# A nanobody against the strands and helices of a glutaredoxin domain

A lone tryptophan sits on a strand of the target, a glutaredoxin domain-containing protein from Bacilli, offering a broad aromatic ring among greasy and charged neighbours. Every structure and outcome here is a prediction, and none rests on a binding measurement.

Target sequence: MAKKIDVVVWSKQGCSYCEEVKAYLQGQGITYRTVDVTHNDAFRDILDTKYGVRYVPVVEIGSSEDGVYKAVTELGLEHIKTALAIHLPTQV

Starting nanobody: QVQLQESGGGLVQPGGSLRLSCAASGYTSSDAFDNWVRQAPGEGREWVSGIEVRIGAIYYADSVKGRFTIARDNVKNTLYLLMDSLKSDDTAVYYCARFEFTIGQGSTNIYWGQGTQVTVSS

Co-folded model of the target and the binder:
């Protein structure tokens, strides 16, 4: 059975790289959810605990049914494309 | 609109235990993080623990690992924090906070309780 992918984008206001990521996901028809860390150090503490980084964007990709997520913490859209390719058998 | 109400704070001796509760009312969503955040006198807010409501993943700040336990009763929409082995450094106002995911582009909705005082003193 193909897994339903689940994408969470950690982002902030005024972040041009965050907007590039969201635009790419939207252009690929990939539904995503957003966590906005603007003015919220607690969200950055959660990222730091989960992945060891306090910066955004961070993109979590996985399946909500089994709760297994892999985070893309490297800056650059190519890292997100690579991670998505693992979860999507064919890209158009 | 979510409303959050904390209870269970109080005065306790070092080494003691307390259980905090946070009852949620109004609309509740599984697309959320439920959190405890504390603020000691003269300090900024410090995140303590969180639980992702949909998947149940649990996280703790290093300062409380092994001593605090977060739990959620999904039927009652109530968040708990069991605090054991309390130290004077744990003295703070404890807030529950719900951080909701948004679909697509949008600001995260954040709901805060009123806070409950925990004082650890001999």
């Amino acid at each position: 059975m193909a897994k339903k992918i689940d994408v969470v984008v950690w982002s902030k206001q005024g972040c041009s790289y965050c907007e590039e990521v969201k635009a790419y996901l939207q252009g690929q028809g990939i539904t995503y959810r957003t966590v906005d860390v603007t003015h919220n150090d607690a969200f950055r503490d959660i990222l730091d605990t989960k992945y060891g980084v306090r910066y955004v964007p961070v993109v979590e990709i996985g399946s909500s049914e089994d709760g297994v997520y892999k985070a893309v913490t490297e800056l650059g859209l190519e890292h997100i494309k690579t991670a998505l390719a693992i979860h999507l058998p064919t890209q158009v | 609109q979510v409303q959050l109400q904390e209870s269970g704070g109080g005065l306790v001796q070092p080494g003691g235990s307390l259980r905090l509760s946070c009852a949620a009312s109004g609309y509740t969503s599984s697309d959320a993080f439920d959190n405890w955040v504390r603020q000691a006198p003269g300090e900024g807010r410090e995140w303590v623990s969180g639980i992702e409501v949909r998947i149940g993943a649990i996280y703790y700040a290093d300062s409380v690992k092994g001593r605090f336990t977060i739990a959620r009763d999904n039927v009652k929409n109530t968040l708990y924090l069991l605090m054991d082995s309390l130290k004077s450094d744990d003295t703070a106002v404890y807030y529950c906070a719900r951080f909701e995911f948004t679909i697509g582009q949008g600001s995260t909705n954040i709901y805060w309780g009123q806070g409950t005082q925990v004082t650890v003193s001999s």

Residues are numbered sequentially along each chain, not by an antibody scheme. Each mutant is made from the template, the best design so far.

## The binding loops and the surface around Trp10

The first mutant changes binder Ile103 to Val in CDR3, the third binding loop. The starting design has no reliable pose, so the isoleucine's partners are unknown. Predicted affinity is about the same, and the edit is dropped. With one methyl group fewer, the binder still cannot be placed with confidence.

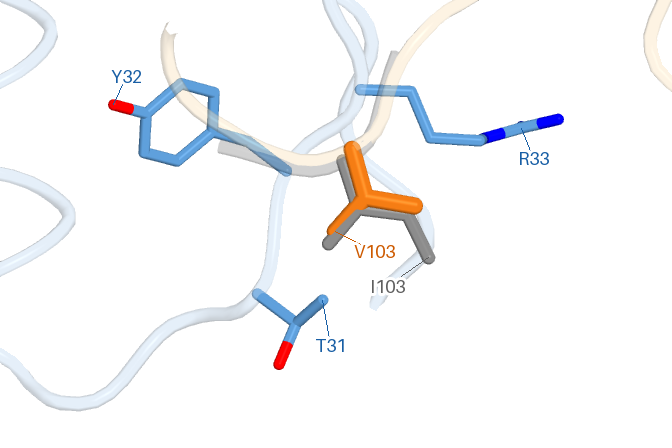
Ile103 to Val, with the old side chain in gray, the new one in orange, and target Thr31, Tyr32 and Arg33 in blue. The close-ups each come from a single predicted structure, whose polar contacts are dashed; the text counts only contacts that most of the models share.

In CDR1, the next edit is Phe33 to Tyr, again with no known contacts beforehand. The mutant ranks higher and becomes the template. A definite pose appears, with Tyr33 lying against target Trp10 and Ile46 and hydrogen bonding to target Lys50. Either ring could cover the greasy pair, so the added hydroxyl probably helps fix the orientation.

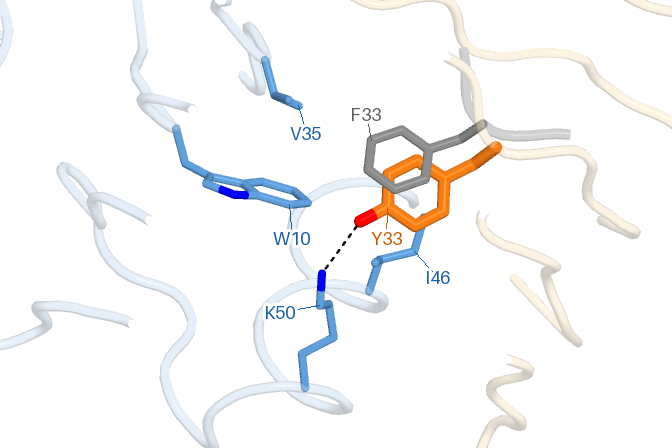
Phe33 to Tyr, beside target Trp10, Val35, Ile46 and Lys50.

Ile55 to Leu and Tyr59 to Phe in CDR2 come with Phe101 to Ile in CDR3. In the template, Ile55 grazes target Gly67, Tyr59 rests on target Thr49 and Lys50, and Phe101 covers target Arg33 and Val35. The ranking hardly moves, and the template stays. Leu55 settles against target Gly67 and Tyr69, while the other two keep their partners. Binder Arg54 and Ile103 gain contacts, but binder Trp47 leaves target Thr49. These conservative exchanges may be individually neutral or may cancel.

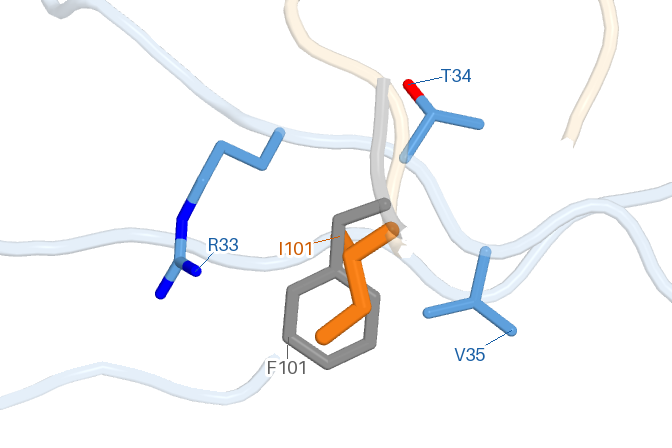
Phe101 to Ile, with target Arg33, Thr34 and Val35.

## The CDR3 turn and its flanking contacts

Binder Gln105, which only brushes target Glu19, Lys22, Tyr32 and Thr34, changes to Phe. The modelled interaction is about as strong as before, and the edit is not kept. The ring leans on target Lys22 and Gln26, while contacts around target Phe43 are both gained and lost. Extra hydrophobic area seems to earn little among these polar side chains.

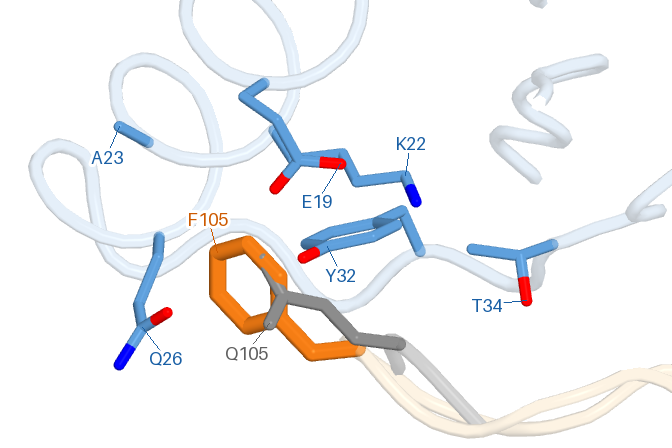
Gln105 to Phe, near target Glu19, Lys22, Gln26 and Tyr32.

Another mutant takes the same lightly engaged Gln105 to Asp. It ranks level with the template, so glutamine remains. The aspartate forms a salt bridge with target Lys22 and a hydrogen bond to target Tyr32, but also lies near the target's negative Glu19. Attraction and repulsion plausibly offset each other.

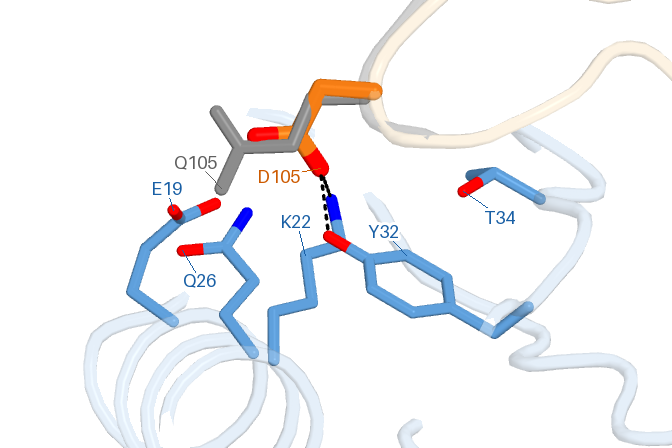
Gln105 to Asp, near target Glu19, Lys22 and Tyr32.

Tyr33 to Lys, Phe99 to Trp and Gly104 to Ala are made together. Tyr33 touches target Trp10, Ile46 and Lys50. In CDR3, Phe99 sits on the target's helical Ala42, Phe43 and Ile46, and the Gly104 backbone hydrogen bonds to target Tyr32 and Thr34. Predicted affinity is far lower, and the edits are discarded. No dependable pose remains. Lysine could repel target Lys50, tryptophan could crowd the helix, and alanine could strain the turn, but their effects cannot be separated.

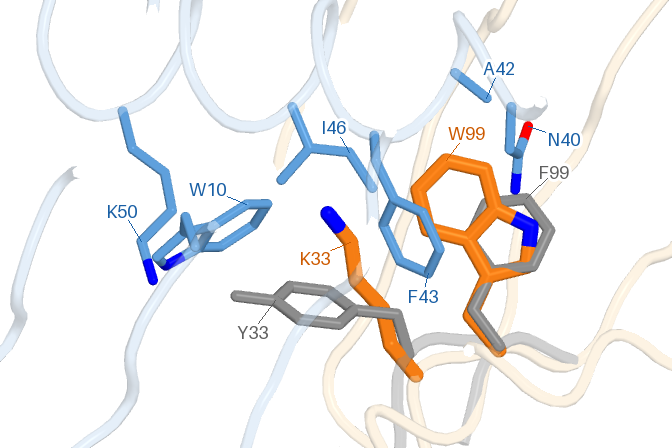
Phe99 to Trp and Tyr33 to Lys, laid onto the template's pose beside target Trp10, Phe43, Ile46 and Lys50.

Gly106 to Leu alters a CDR3 residue in faint contact with target Thr34. By the model, this mutant is less likely to bind, and glycine is retained. The pose becomes uncertain. Glycine allows backbone angles that other residues resist, so the loop may need its flexibility or simply lack room for leucine.

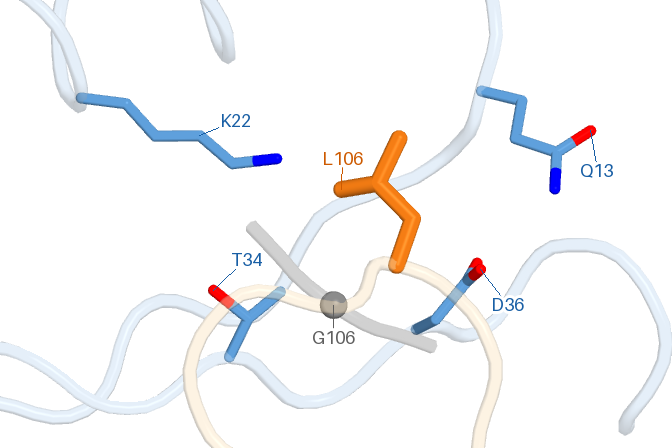
Gly106 to Leu, with target Gln13, Lys22, Thr34 and Asp36.

The next mutant combines Glu52 to Asp and Arg54 to Asn in CDR2 with Thr108 to Ser in CDR3. Glu52 forms a salt bridge with target Lys50, and Arg54 lies near the like charge of target Arg33. Thr108 hydrogen bonds to the backbone of target Asp36 and touches target Phe43. The result is inferior by the score and is set aside. With no trustworthy pose, the cause is unclear, though a shorter acid may reach the lysine poorly and serine lacks threonine's methyl group for packing.

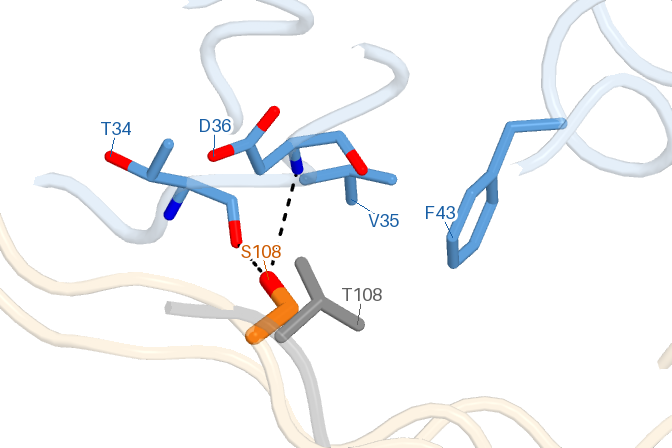
Thr108 to Ser, beside target Thr34, Val35, Asp36 and Phe43.

## The strand face at Val8 and Val35

Phe101 to Leu replaces the binder ring that lies over target Arg33 and Val35. The modelled interaction gets stronger, and this mutant becomes the template. Leucine keeps both partners and also reaches target Val8. Its shape probably fits this surface better than a flat ring does. Isoleucine, which branches nearer the backbone, shows no Val8 contact in the earlier combined mutant.

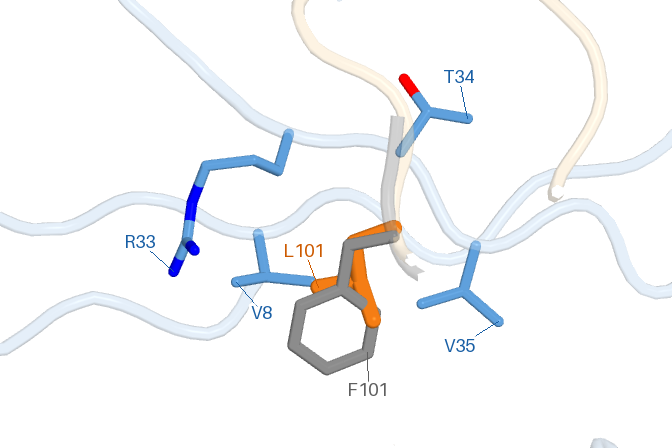
Phe101 to Leu, against target Val8, Arg33, Thr34 and Val35.

Leu101 to Asp then puts a charge where the binder meets target Val8, Arg33 and Val35. The mutant ranks far lower, so leucine stays. The model no longer settles on a pose. Although aspartate could in principle pair with the arginine, stripping water from a carboxylate beside two valines probably costs much more than that would return.

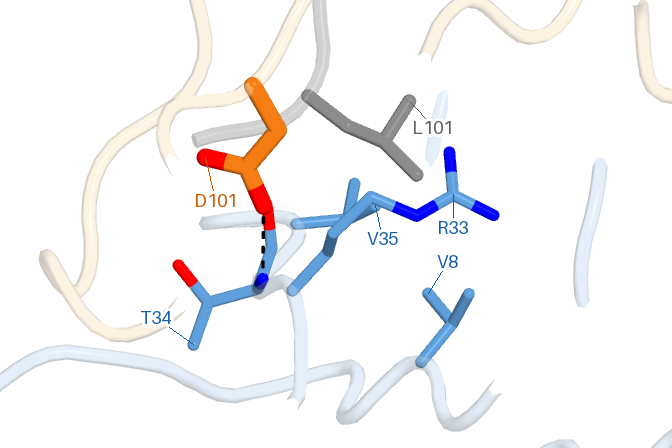
Leu101 to Asp, against target Val8, Arg33, Thr34 and Val35.

## From the Arg33 strand to the Phe43 helix

Ile103 to Glu and Ile110 to Tyr are paired in CDR3. Ile103 skims target Thr31, Tyr32 and Arg33, while Ile110 rests on target Asn40. Predicted affinity is higher, and both edits enter the template. Glu103 lies against target Thr31. Tyr110 keeps the Asn40 contact, adds target Phe43 and hydrogen bonds to the backbone of target Asp36. Binder Asn35, Val37 and Trp47 also close around Phe43, although binder Thr108 leaves it and binder Phe99 leaves target Ala42. Tyrosine looks the likelier contributor, but it is not tested alone.

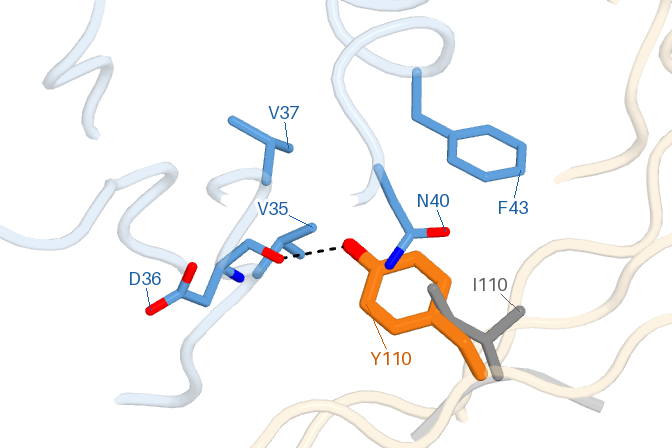
Ile110 to Tyr, with target Asp36, Asn40 and Phe43.

Asp31 to Asn in CDR1 joins Leu101 to Phe and Thr108 to Glu. Asp31 makes a salt bridge with target Arg33, Leu101 covers target Val8, Arg33 and Val35, and Thr108 bonds to the target backbone at Thr34 and Asp36. The modelled interaction gets much weaker, and none is kept. Asn31 trades the salt bridge for a hydrogen bond, and Phe101 misses Val8. Glu108 retains the Asp36 backbone bond but brings two acids together. Binder Asn35, Val37 and Trp47 also withdraw from target Phe43. The penalty probably has several sources.

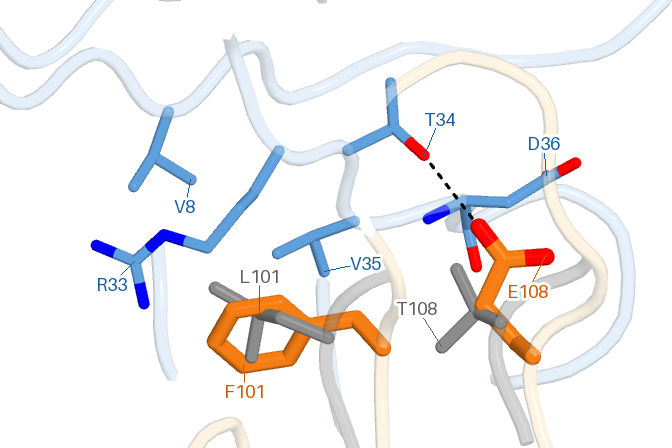
Leu101 to Phe and Thr108 to Glu, with target Val8, Arg33, Val35 and Asp36.

Thr102 to Val, Glu103 to Thr and Tyr110 to Val all fall in CDR3. Thr102 pairs backbone to backbone with target Thr34, Glu103 touches target Thr31, and Tyr110 engages target Asp36, Asn40 and Phe43. This mutant ranks lower, leaving the template unchanged. Val102 preserves the backbone pairing, and Thr103 makes only glancing contacts. Val110 still touches Asn40 and Phe43 but loses the Asp36 bond, a plausible part of the cost. In the binder framework, Val37 loses its contact with Phe43 and Trp112 its bond to Asn40.

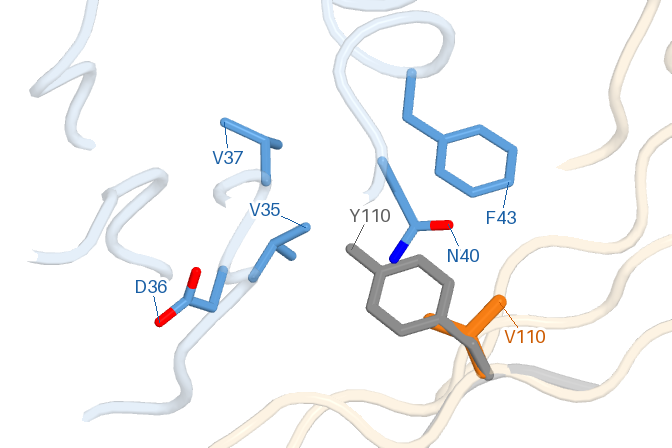
Tyr110 to Val, with target Asp36, Asn40 and Phe43.

## The rim and its connections to Phe43

Ile58 to Thr changes a CDR2 residue with no lasting target contact. Predicted affinity is essentially unchanged, and isoleucine stays. Threonine finds no partner either, which likely explains the indifference, although binder Arg54 stops packing against target Tyr69.

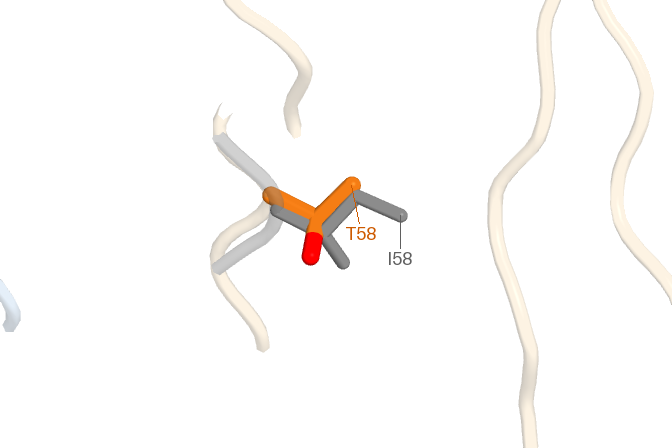
Ile58 to Thr, with no target residue near enough to be drawn.

Asn35 to Ser in CDR1 accompanies Tyr110 to Thr. Both old residues touch target Phe43, and the tyrosine also engages target Asp36 and Asn40. The mutant is less likely to bind, by the model, and is not carried forward. Ser35 merely grazes target Ile46, as Thr110 does Asn40. Binder Val37 and Trp47 lose Phe43 while binder Thr108 regains it, and binder Phe99 exchanges target Trp10 for Ala42. The smaller side chains appear to leave Phe43 less well enclosed.

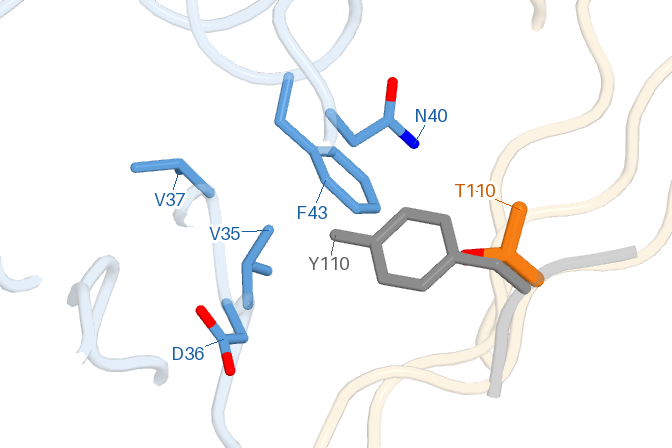
Tyr110 to Thr, with target Asp36, Asn40 and Phe43.

Ser30 to Asn and Asp34 to Glu in CDR1 are combined with Glu103 to Ile. Neither CDR1 residue has a steady partner, while Glu103 lies on target Thr31. The mutant is superior by the score and becomes the template. Asn30 and Glu34 remain without steady partners, and Ile103 only skims the target. Elsewhere, binder Ala97 reaches target Phe43 and binder Gln105 meets target Lys22, while binder Arg54 lets go of target Tyr69. The edited residues' own contacts do not explain the gain.

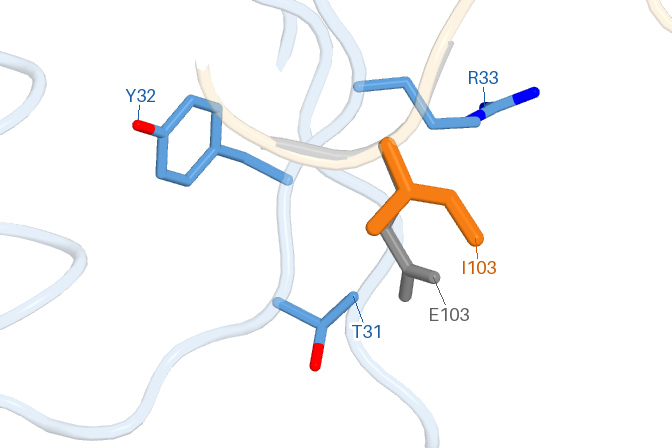
Glu103 to Ile, beside target Thr31, Tyr32 and Arg33.

## The whole interface

This last mutant is the best overall, ranking far higher than the start and having a confidently predicted interface. It carries Ser30 to Asn, Phe33 to Tyr, Asp34 to Glu, Phe101 to Leu and Ile110 to Tyr, with position 103 back at isoleucine.

Final nanobody: QVQLQESGGGLVQPGGSLRLSCAASGYTSNDAYENWVRQAPGEGREWVSGIEVRIGAIYYADSVKGRFTIARDNVKNTLYLLMDSLKSDDTAVYYCARFELTIGQGSTNYYWGQGTQVTVSS

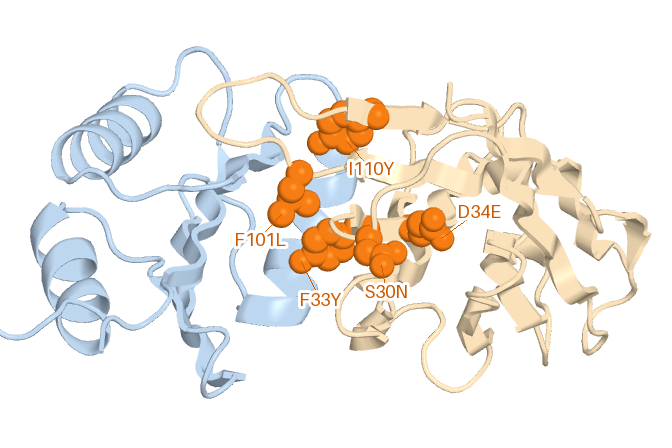
The final complex, with the target in pale blue, the binder in pale orange, and side chains that differ from the start as orange spheres.

The predictions favor a binder that covers the target's hydrophobic strand face and helix while pairing with polar groups at their edges. Single edits support a hydroxyl-bearing ring at binder position 33, facing target Trp10, Ile46 and Lys50, and leucine at 101, over target Val8 and Val35. Combined edits suggest tyrosine at 110, where it joins binder Asn35, Phe99 and the framework's Val37, Trp47 and Trp112 around target Phe43.

The favored pose also has binder Thr102, Gly104 and Thr108 hydrogen bonding to the target backbone. Salt bridges link binder Asp31, Glu52 and Arg54 to target Arg33, Lys50 and Asp6, respectively. Binder positions 58 and 105 tolerate the replacements tried.

The model disfavors an acid at binder position 101 and a bulky residue in place of Gly106. With less certainty, since the edits come in groups, it also argues against lysine at 33, an acid at 108, small side chains at 110, and disturbing the acids at 31 and 52.